# Designing a minibinder for an enoyl-CoA hydratase-related protein

A methionine marks this site, set in a helix with a leucine one turn before it and an arginine one turn after. It belongs to the target, an enoyl-CoA hydratase-related protein from Alphaproteobacteria, shown here as a sequence that may cover just one domain. The binder is a 66-residue miniprotein with four helices. Every structure and binding effect here is computed, not measured.

Target sequence: MLLRAAELRFSRPGGGPVGIAADDARFGLPEVRRGLIASAGGLYRLPRIVPRVVAMEMITTGRPINAAEALGFGLVNRVVPSHDVLAEAMKLAREVRANAPLAVRESVRIARIASGFDDAVLRSDAEQSQSSLQQTSDYMEGAVAFLEKRAPRWHGR

Starting binder: SDEALEEMANIILDATIELGLFDDDFLDRAEEMDPDEFRDAVEEIFDEYGDDADEFRREFREVVNR

Here is the predicted structure of the unmutated complex.
């Protein structure tokens, strides 16, 4: 079983806002065991995701955690048998797609930068995003579908 | 491989969240696809979306080519 480096979730610009792990997955930053550091993002992203003392232990020992521990510390959202990972990802994707995709994208964008800015800056950004979303046809579809007691049809515009 | 499937699954999920890709019609069709059809359909969707999907497309292709 290969160690699944936590840096896979850290190296992408999107940073993977959620994660599904196989039940045999392992997560770690083992570079110190080879006299190196985790230079691809793990050193500053892992402590933003899990409790700081957990991150520091993983960083300093190079010891991996298993999937159940990763779930318990909030590194991943779901743990399933390896053969079910794709099906579980598709199930979660359906739940996300039940919502307006532009609203989801803007919500995730603002949530990602939340720790880097004051509330006044974040409020202004969110208000601009909300005003833009209110100009979309999906905004109108959401209201109409609610009144008609039906599932909305989202088109991302 | 099981690791490749896991990586593909999370790439698809992230692209759904961040770009709104992979609508319900795709998700329904995907349940009936063999692995080659599935891979090709995902790549087509990334290609059609355009430049904003470039990183997802590149990452997915790297996983597929392992």
């Amino acid at each position: 079983m290969l160690l699944r480096a936590a840096e896979l979730r850290f190296s992408r610009p999107g940073g993977g806002p959620v994660g599904i792990a196989a039940d045999d997955a392992r997560f770690g930053l083992p570079e110190v065991r080879r006299g190196l550091i985790a230079s691809a993002g793990g050193l500053y992203r892992l402590p933003r995701i899990v409790p700081r003392v957990v991150a520091m232990e993983m960083i300093t020992t190079g010891r991996p955690i298993n999937a159940a521990e990763a779930l318990g510390f909030g590194l991943v959202n779901r743990v399933v048998p390896s053969h079910d990972v794709l099906a579980e990802a598709m199930k979660l994707a359906r739940e996300v797609r039940a919502n307006a995709p532009l609203a989801v994208r803007e919500s995730v964008r603002i949530a990602r930068i939340a720790s880097g800015f004051d509330d006044a800056v974040l409020r202004s950004d969110a208000e601009q995003s909300q005003s833009s979303l209110q100009q979309t046809s999906d905004y109108m579809e959401g209201a109409v579908a609610f009144l008609e007691k039906r599932a909305p049809r989202w088109h991302g515009r | 491989s099981d690791e490749a499937l896991e990586e593909m699954a999370n790439i698809i999920l992230d692209a759904t969240i961040e770009l709104g890709l992979f609508d319900d019609d795709f998700l329904d069709r995907a349940e009936e696809m063999d692995p080659d059809e599935f891979r090709d359909a995902v790549e087509e969707i990334f290609d059609e979306y355009g430049d904003d999907a470039d990183e997802f497309r590149r990452e997915f292709r790297e996983v597929v080519n392992r």

Each design is built on the running best, initially the starting binder, and compared with it. Changes always refer to binder residues.

## Helix 1, from the tip inward

With E3H, predicted binding is improved. Near the start of binder helix 1, the glutamate only grazes target L2 and R4, whereas the histidine rests against target D24 and A25. The ring may give this end of the helix a better seat, although binder D2 loses contact with target S82. This design becomes the running best.

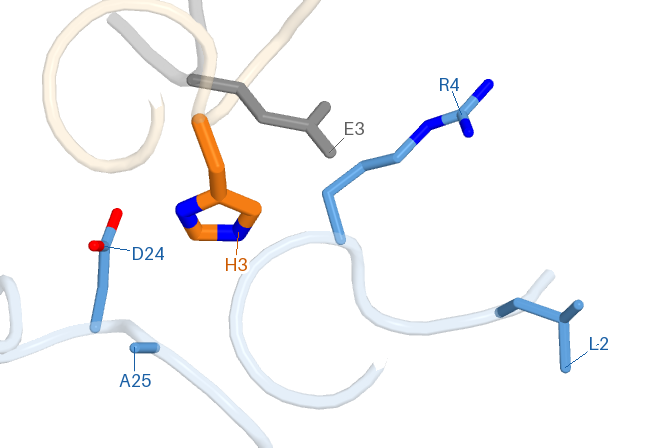
E3H beside target L2, R4, D24 and A25, with the old side chain gray, the new one orange and target residues blue. Here and below, any dashes link polar atoms that lie close in one sampled model; the discussion ignores those that don't recur across predictions.

E6S+L13E is predicted to be very damaging. The serine hydrogen-bonds to the backbone of target A22 but gives up the glutamate's packing against target A5, A21 and V85. Binder L13 lies among target V18, I20, L92 and A93, and a glutamate there keeps only L92. A charge in this nonpolar patch is a likely cost, though the changes are not tested separately.

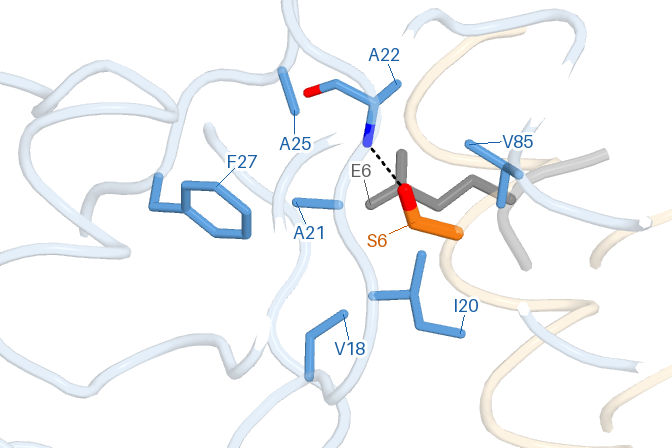
E6S with target I20, A21, A22 and V85 among the surrounding residues.

The predicted effect of N10Y is negative. Both side chains hydrogen-bond to the backbone of target I20, but the tyrosine leans on target R9 instead of I20, and binder H3 loses its hold on target D24 and A25. The compact asparagine probably fits better beside this target strand, and it stays.

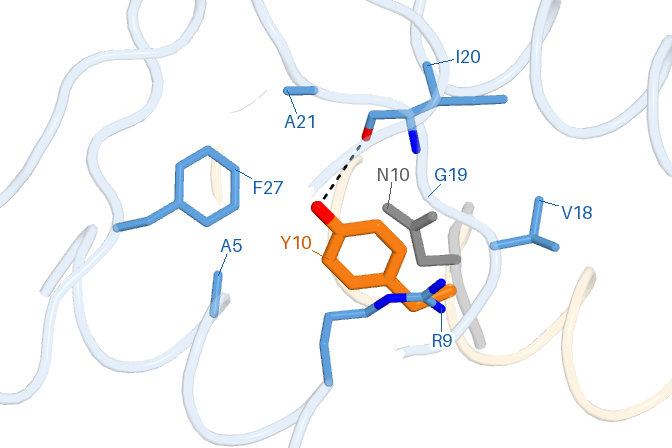
N10Y near target R9, G19, I20 and A21.

## Helices 2 and 4 and the flanking arginines

D28L+E62R is expected to help. In binder helix 2, position 28 trades a salt bridge with target R94 for packing against the same residue, whose long side chain offers a leucine some nonpolar surface. In helix 4, position 62 loses its salt bridge with target R4 and finds no lasting partner. Binder E31 also gives up its bridge to target R94 while gaining contact with target A87. Neither change can be credited alone, and both enter the running best.

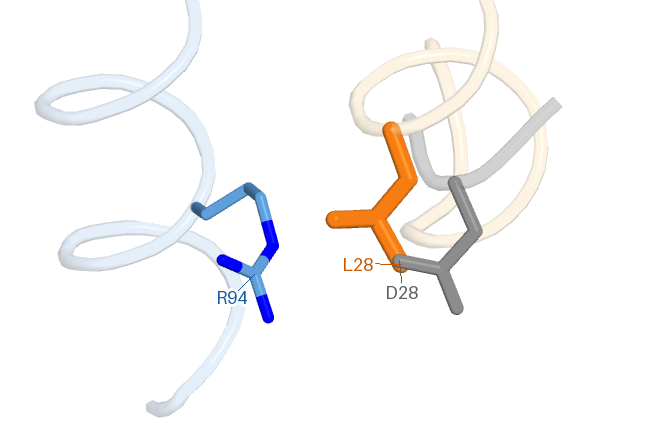
D28L next to target R94.

Predicted binding is reduced by D14L+G20D+F56W. Binder D14 lies against target R12 and P17 and pairs with the arginine's charge, while the leucine touches target V18 instead. In the loop after helix 1, binder G20's backbone hydrogen bond to target R97 gives way to a salt bridge, with added contact to target P101. Either aromatic at binder position 56 meets target R12. The new contacts may not repay the polar ones lost.

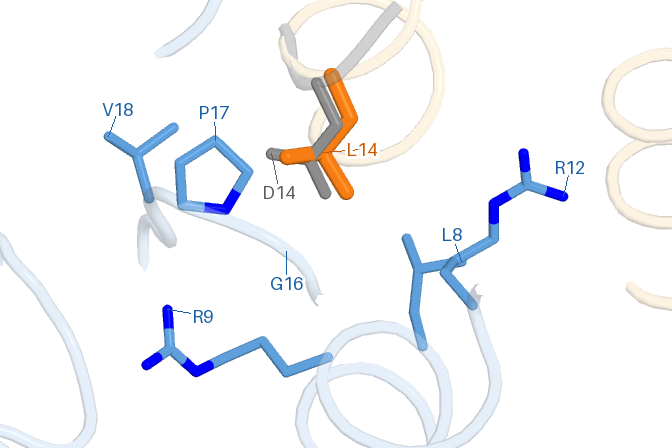
D14L with target R12, P17 and V18 nearby.

## Around target L86, M90 and P13

I12M+D23W+F38W is expected to hurt badly. Binder I12 sits against target M90, which the new methionine scarcely reaches. The loop tryptophan at position 23 swaps a faint contact with target R97 for no stable partner, and the one in helix 3 meets target L86 as the phenylalanine does. Looser packing and poorly accommodated bulk could both contribute.

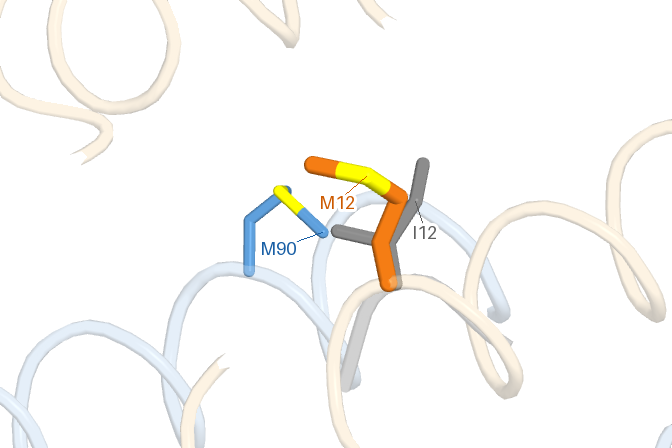
I12M opposite target M90.

E55M leaves predicted binding essentially unchanged. This helix 4 glutamate touches target R12 and P13, and the methionine retains only P13. The charge here appears dispensable, but with no clear gain the running best keeps E55.

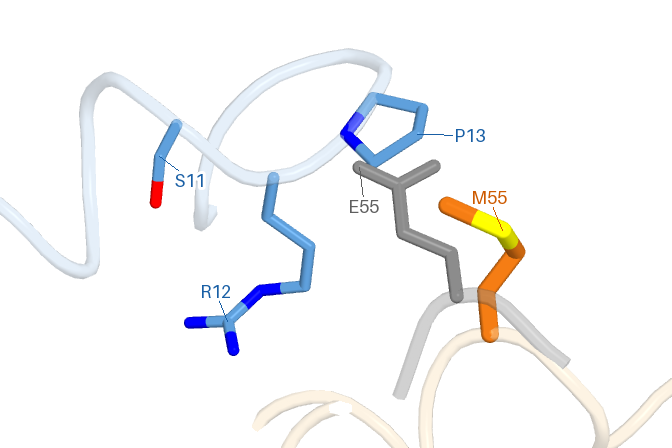
E55M alongside target S11, R12 and P13.

## The central nonpolar patch and its rim

For A9L+I17L+L21M, the predicted effect is strongly negative. In the running best, binder A9 meets target L86, binder I17 nestles against target P17, V18 and V96, and binder L21 brushes target R97. The altered binder cannot be placed reliably on the target, so there are no new contacts to interpret. Crowding at position 9 is one possibility.

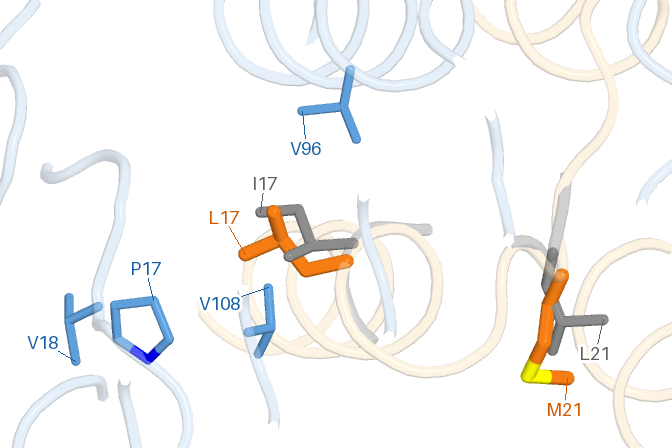
I17L+L21M with target P17, V18, V96 and V108.

G20K+F38L+E59D sharply reduces predicted binding. The lysine hydrogen-bonds to the backbone of target H155, and the glycine's backbone bond to target R97 disappears. Leucine at position 38 preserves contact with target L86. The shorter acid at position 59 still touches target L8 but loses both packing and a salt bridge with target R12. Disturbed contacts at either arginine could account for the drop.

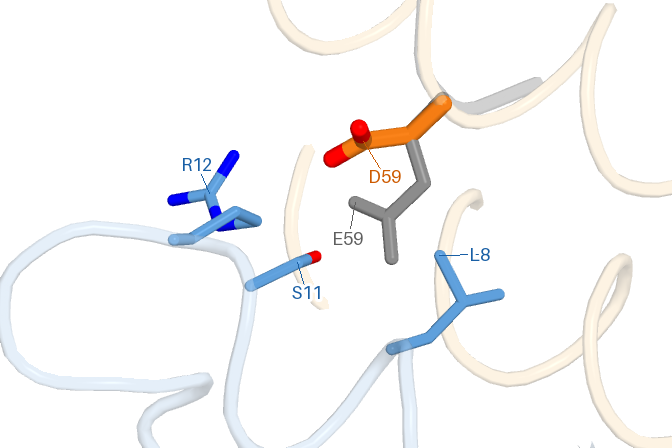
E59D beside target L8, S11 and R12.

I12L+L27E+E55L is predicted to be highly damaging. The new leucines at positions 12 and 55 maintain contact with target M90 and P13, respectively. Binder L27, in helix 2, covers target M90, A93 and R94, while the glutamate leaves M90 and A93 and forms salt bridges with target R94 and R97. Charge pairing seems a poor substitute for nonpolar cover here, although the other changes may share the blame.

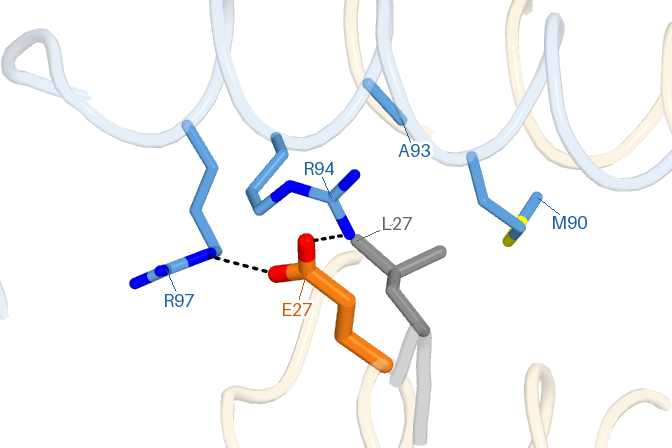
L27E facing target M90, A93, R94 and R97.

With D14L+I17P, predicted binding is greatly reduced. The leucine turns to target R9, giving up the aspartate's salt bridge with target R12. The proline loses the isoleucine's packing against target P17 and V18 and only skims target V96, V104, R105 and V108. Proline also lacks the backbone NH that a helix uses for hydrogen bonding, so it may distort the end of helix 1.

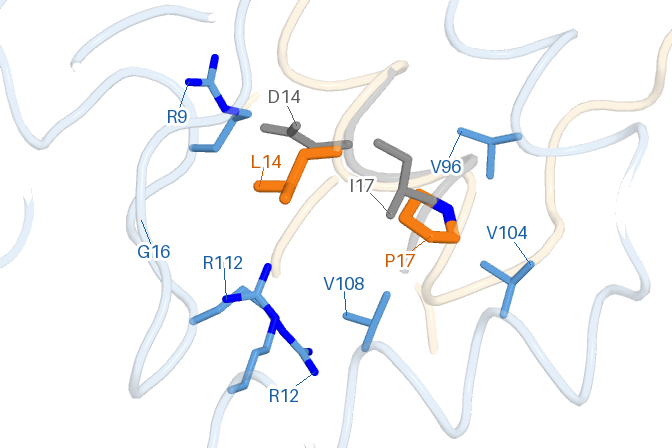
D14L+I17P with target residues including R9, R12, V96, V104 and V108.

L13A+L21H has a large negative predicted effect. Binder L13 fills the space among target V18, I20, A89, L92 and A93, whereas alanine makes only glancing contact with A89 and A93. Position 21 stays at the fringe of target R97 with either side chain. Together with the earlier glutamate substitution, this suggests that position 13 needs a sizeable hydrophobic side chain.

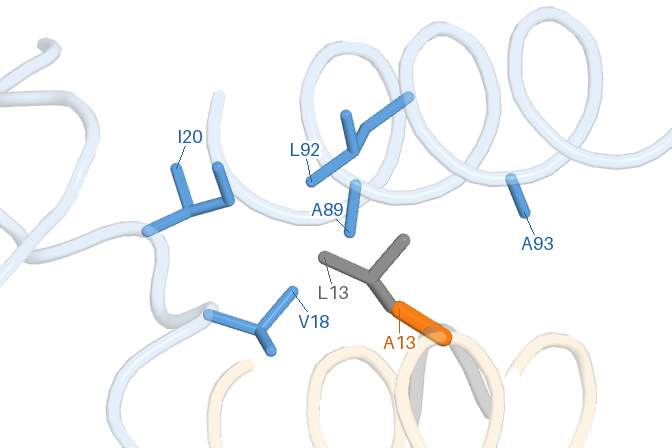
L13A amid target V18, I20, A89, L92 and A93.

D14I+D24Y+E31W is expected to hurt. The isoleucine touches target L8 in place of R12 and P17, again removing the salt bridge at position 14. In helix 2, the tyrosine settles against target R94, which the aspartate hardly reaches, and the tryptophan adds target M90 to that position's contacts with L86 and A87. Meanwhile binder L27 loses target M90 and binder F38 loses target L86, so the aromatics may displace existing packing.

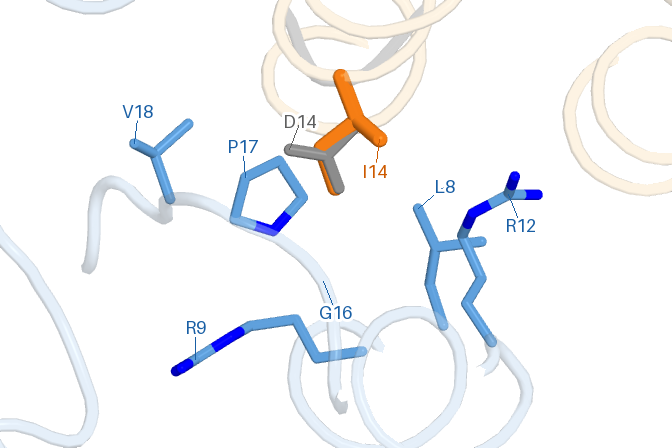
D14I near target L8, R12 and P17.

On its own, L27R is predicted to be severely damaging. The arginine still lies along target M90 and R94, but it loses the leucine's contact with target A93 and brings a positive charge close to R94. Binder L28 and A30 also come away from target R94 and M90, respectively. Since designs with either charge at position 27 fare poorly, lost hydrophobic fit is a likelier common cause than repulsion alone.

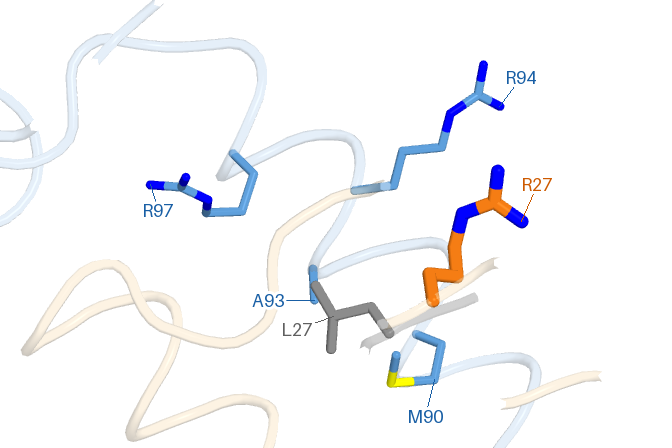
L27R opposite target M90, A93, R94 and R97.

## Along the target helix from S82 to R97

H3E+T16V+F38L is predicted to be advantageous. Binder H3, by now only brushing target D24, reverts to a glutamate that rests on target R4. Valine replaces the threonine's hydroxyl with a methyl, keeping target A93 and R97 and adding V96, while leucine takes over the phenylalanine's contact with target L86. A better nonpolar match at position 16 is plausible, but no design isolates it. All three changes join D28L+E62R in the running best.

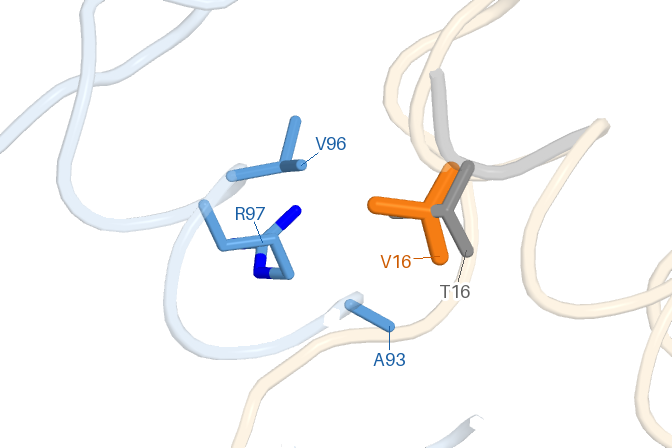
T16V beside target A93, V96 and R97.

Predicted binding is much reduced with A9I+A30S. The isoleucine reaches target A89 as well as the alanine's partner L86, and the serine remains against target M90, but binder E6 loses its contacts with target S82 and V85. As with leucine earlier, a larger residue at position 9 may wedge the helices apart. A hydroxyl beside the methionine could also be unfavorable.

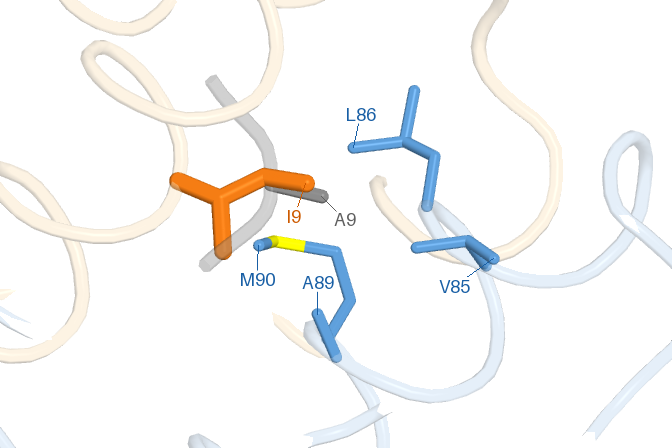
A9I with target V85, L86, A89 and M90.

E6R+F22H+E59N is expected to hurt considerably. The arginine lies against target A22, S82 and V85, removing a like-charge approach to target D24 but also the glutamate's salt bridge with target R4 and hydrogen bond to S82. The loop histidine gains packing and a backbone hydrogen bond with target R97, which the phenylalanine only grazes. The asparagine loses target L8 and nearly all contact with R12. Binder L27 also slips off target A93 and R94, so the cost may be spread across the interface.

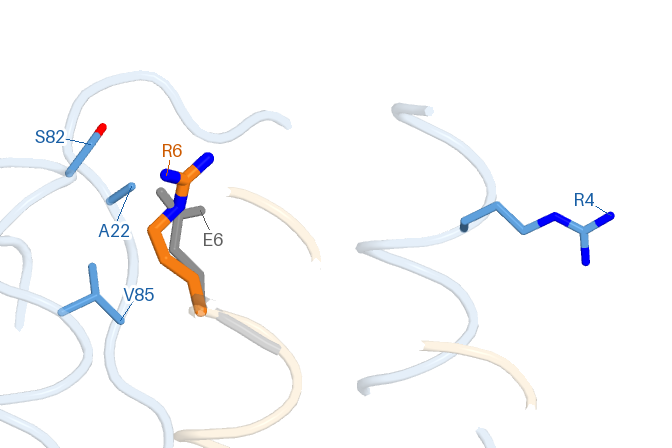
E6R among target R4, A22, S82 and V85.

E31Y has a negative predicted effect. In the running best, this helix 2 glutamate touches target A87 and M90 and again forms a salt bridge with target R94. The tyrosine lies on target L86 and A87 without that bridge, and binder helix 4 loses contacts with target L8, S11 and R12. Both the missing charge and the ring's bulk may matter, and E31 is retained.

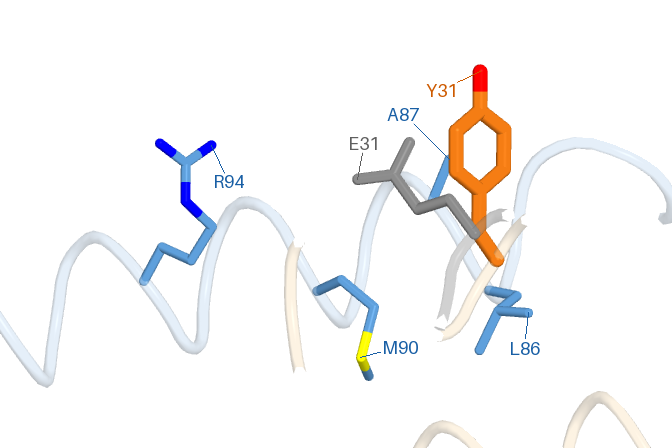
E31Y near target L86, A87, M90 and R94.

## The whole interface

The best design overall carries T16V+D28L+F38L+E62R, with position 3 back at its original glutamate. Its predicted binding is greatly improved over the start, and its interface is modelled with confidence.

Final binder: SDEALEEMANIILDAVIELGLFDDDFLLRAEEMDPDELRDAVEEIFDEYGDDADEFRREFRRVVNR

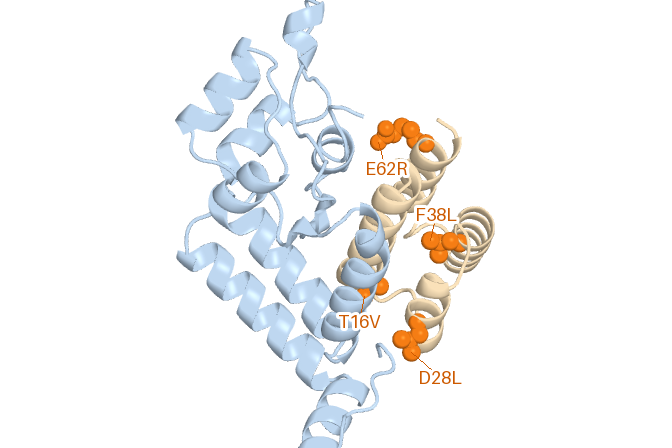
The final complex, with the target pale blue, the binder pale orange and side chains that differ from the start as orange spheres.

The predictions favor a hydrophobic center on binder helix 1: L13 against target V18, I20, L92 and A93, with V16 and I17 meeting target V96. Binder I12, L27 and A30 gather around target M90, while a small A9 and a nonpolar residue at position 38 face target L86. Of these, only L27 is tested alone, so the other preferences are inferred from combined changes.

Around that center, the favored design has well-placed polar groups. Binder N10 bonds to the backbone of target I20, and binder acids E6, D14, E18 and E31 pair with target R4, R12, R112 and R94, respectively. Binder L28 and E59 lie along target R94 and R12, and binder R62 hydrogen-bonds to target S11.

The predictions argue against charge at binder positions 13 and 27, shrinking L13, enlarging A9, proline at 17, and aromatics at 10 or 31. They also favor keeping D14, G20 and E59. On this arginine-rich site, a new salt bridge is not expected to make up for lost packing at the center.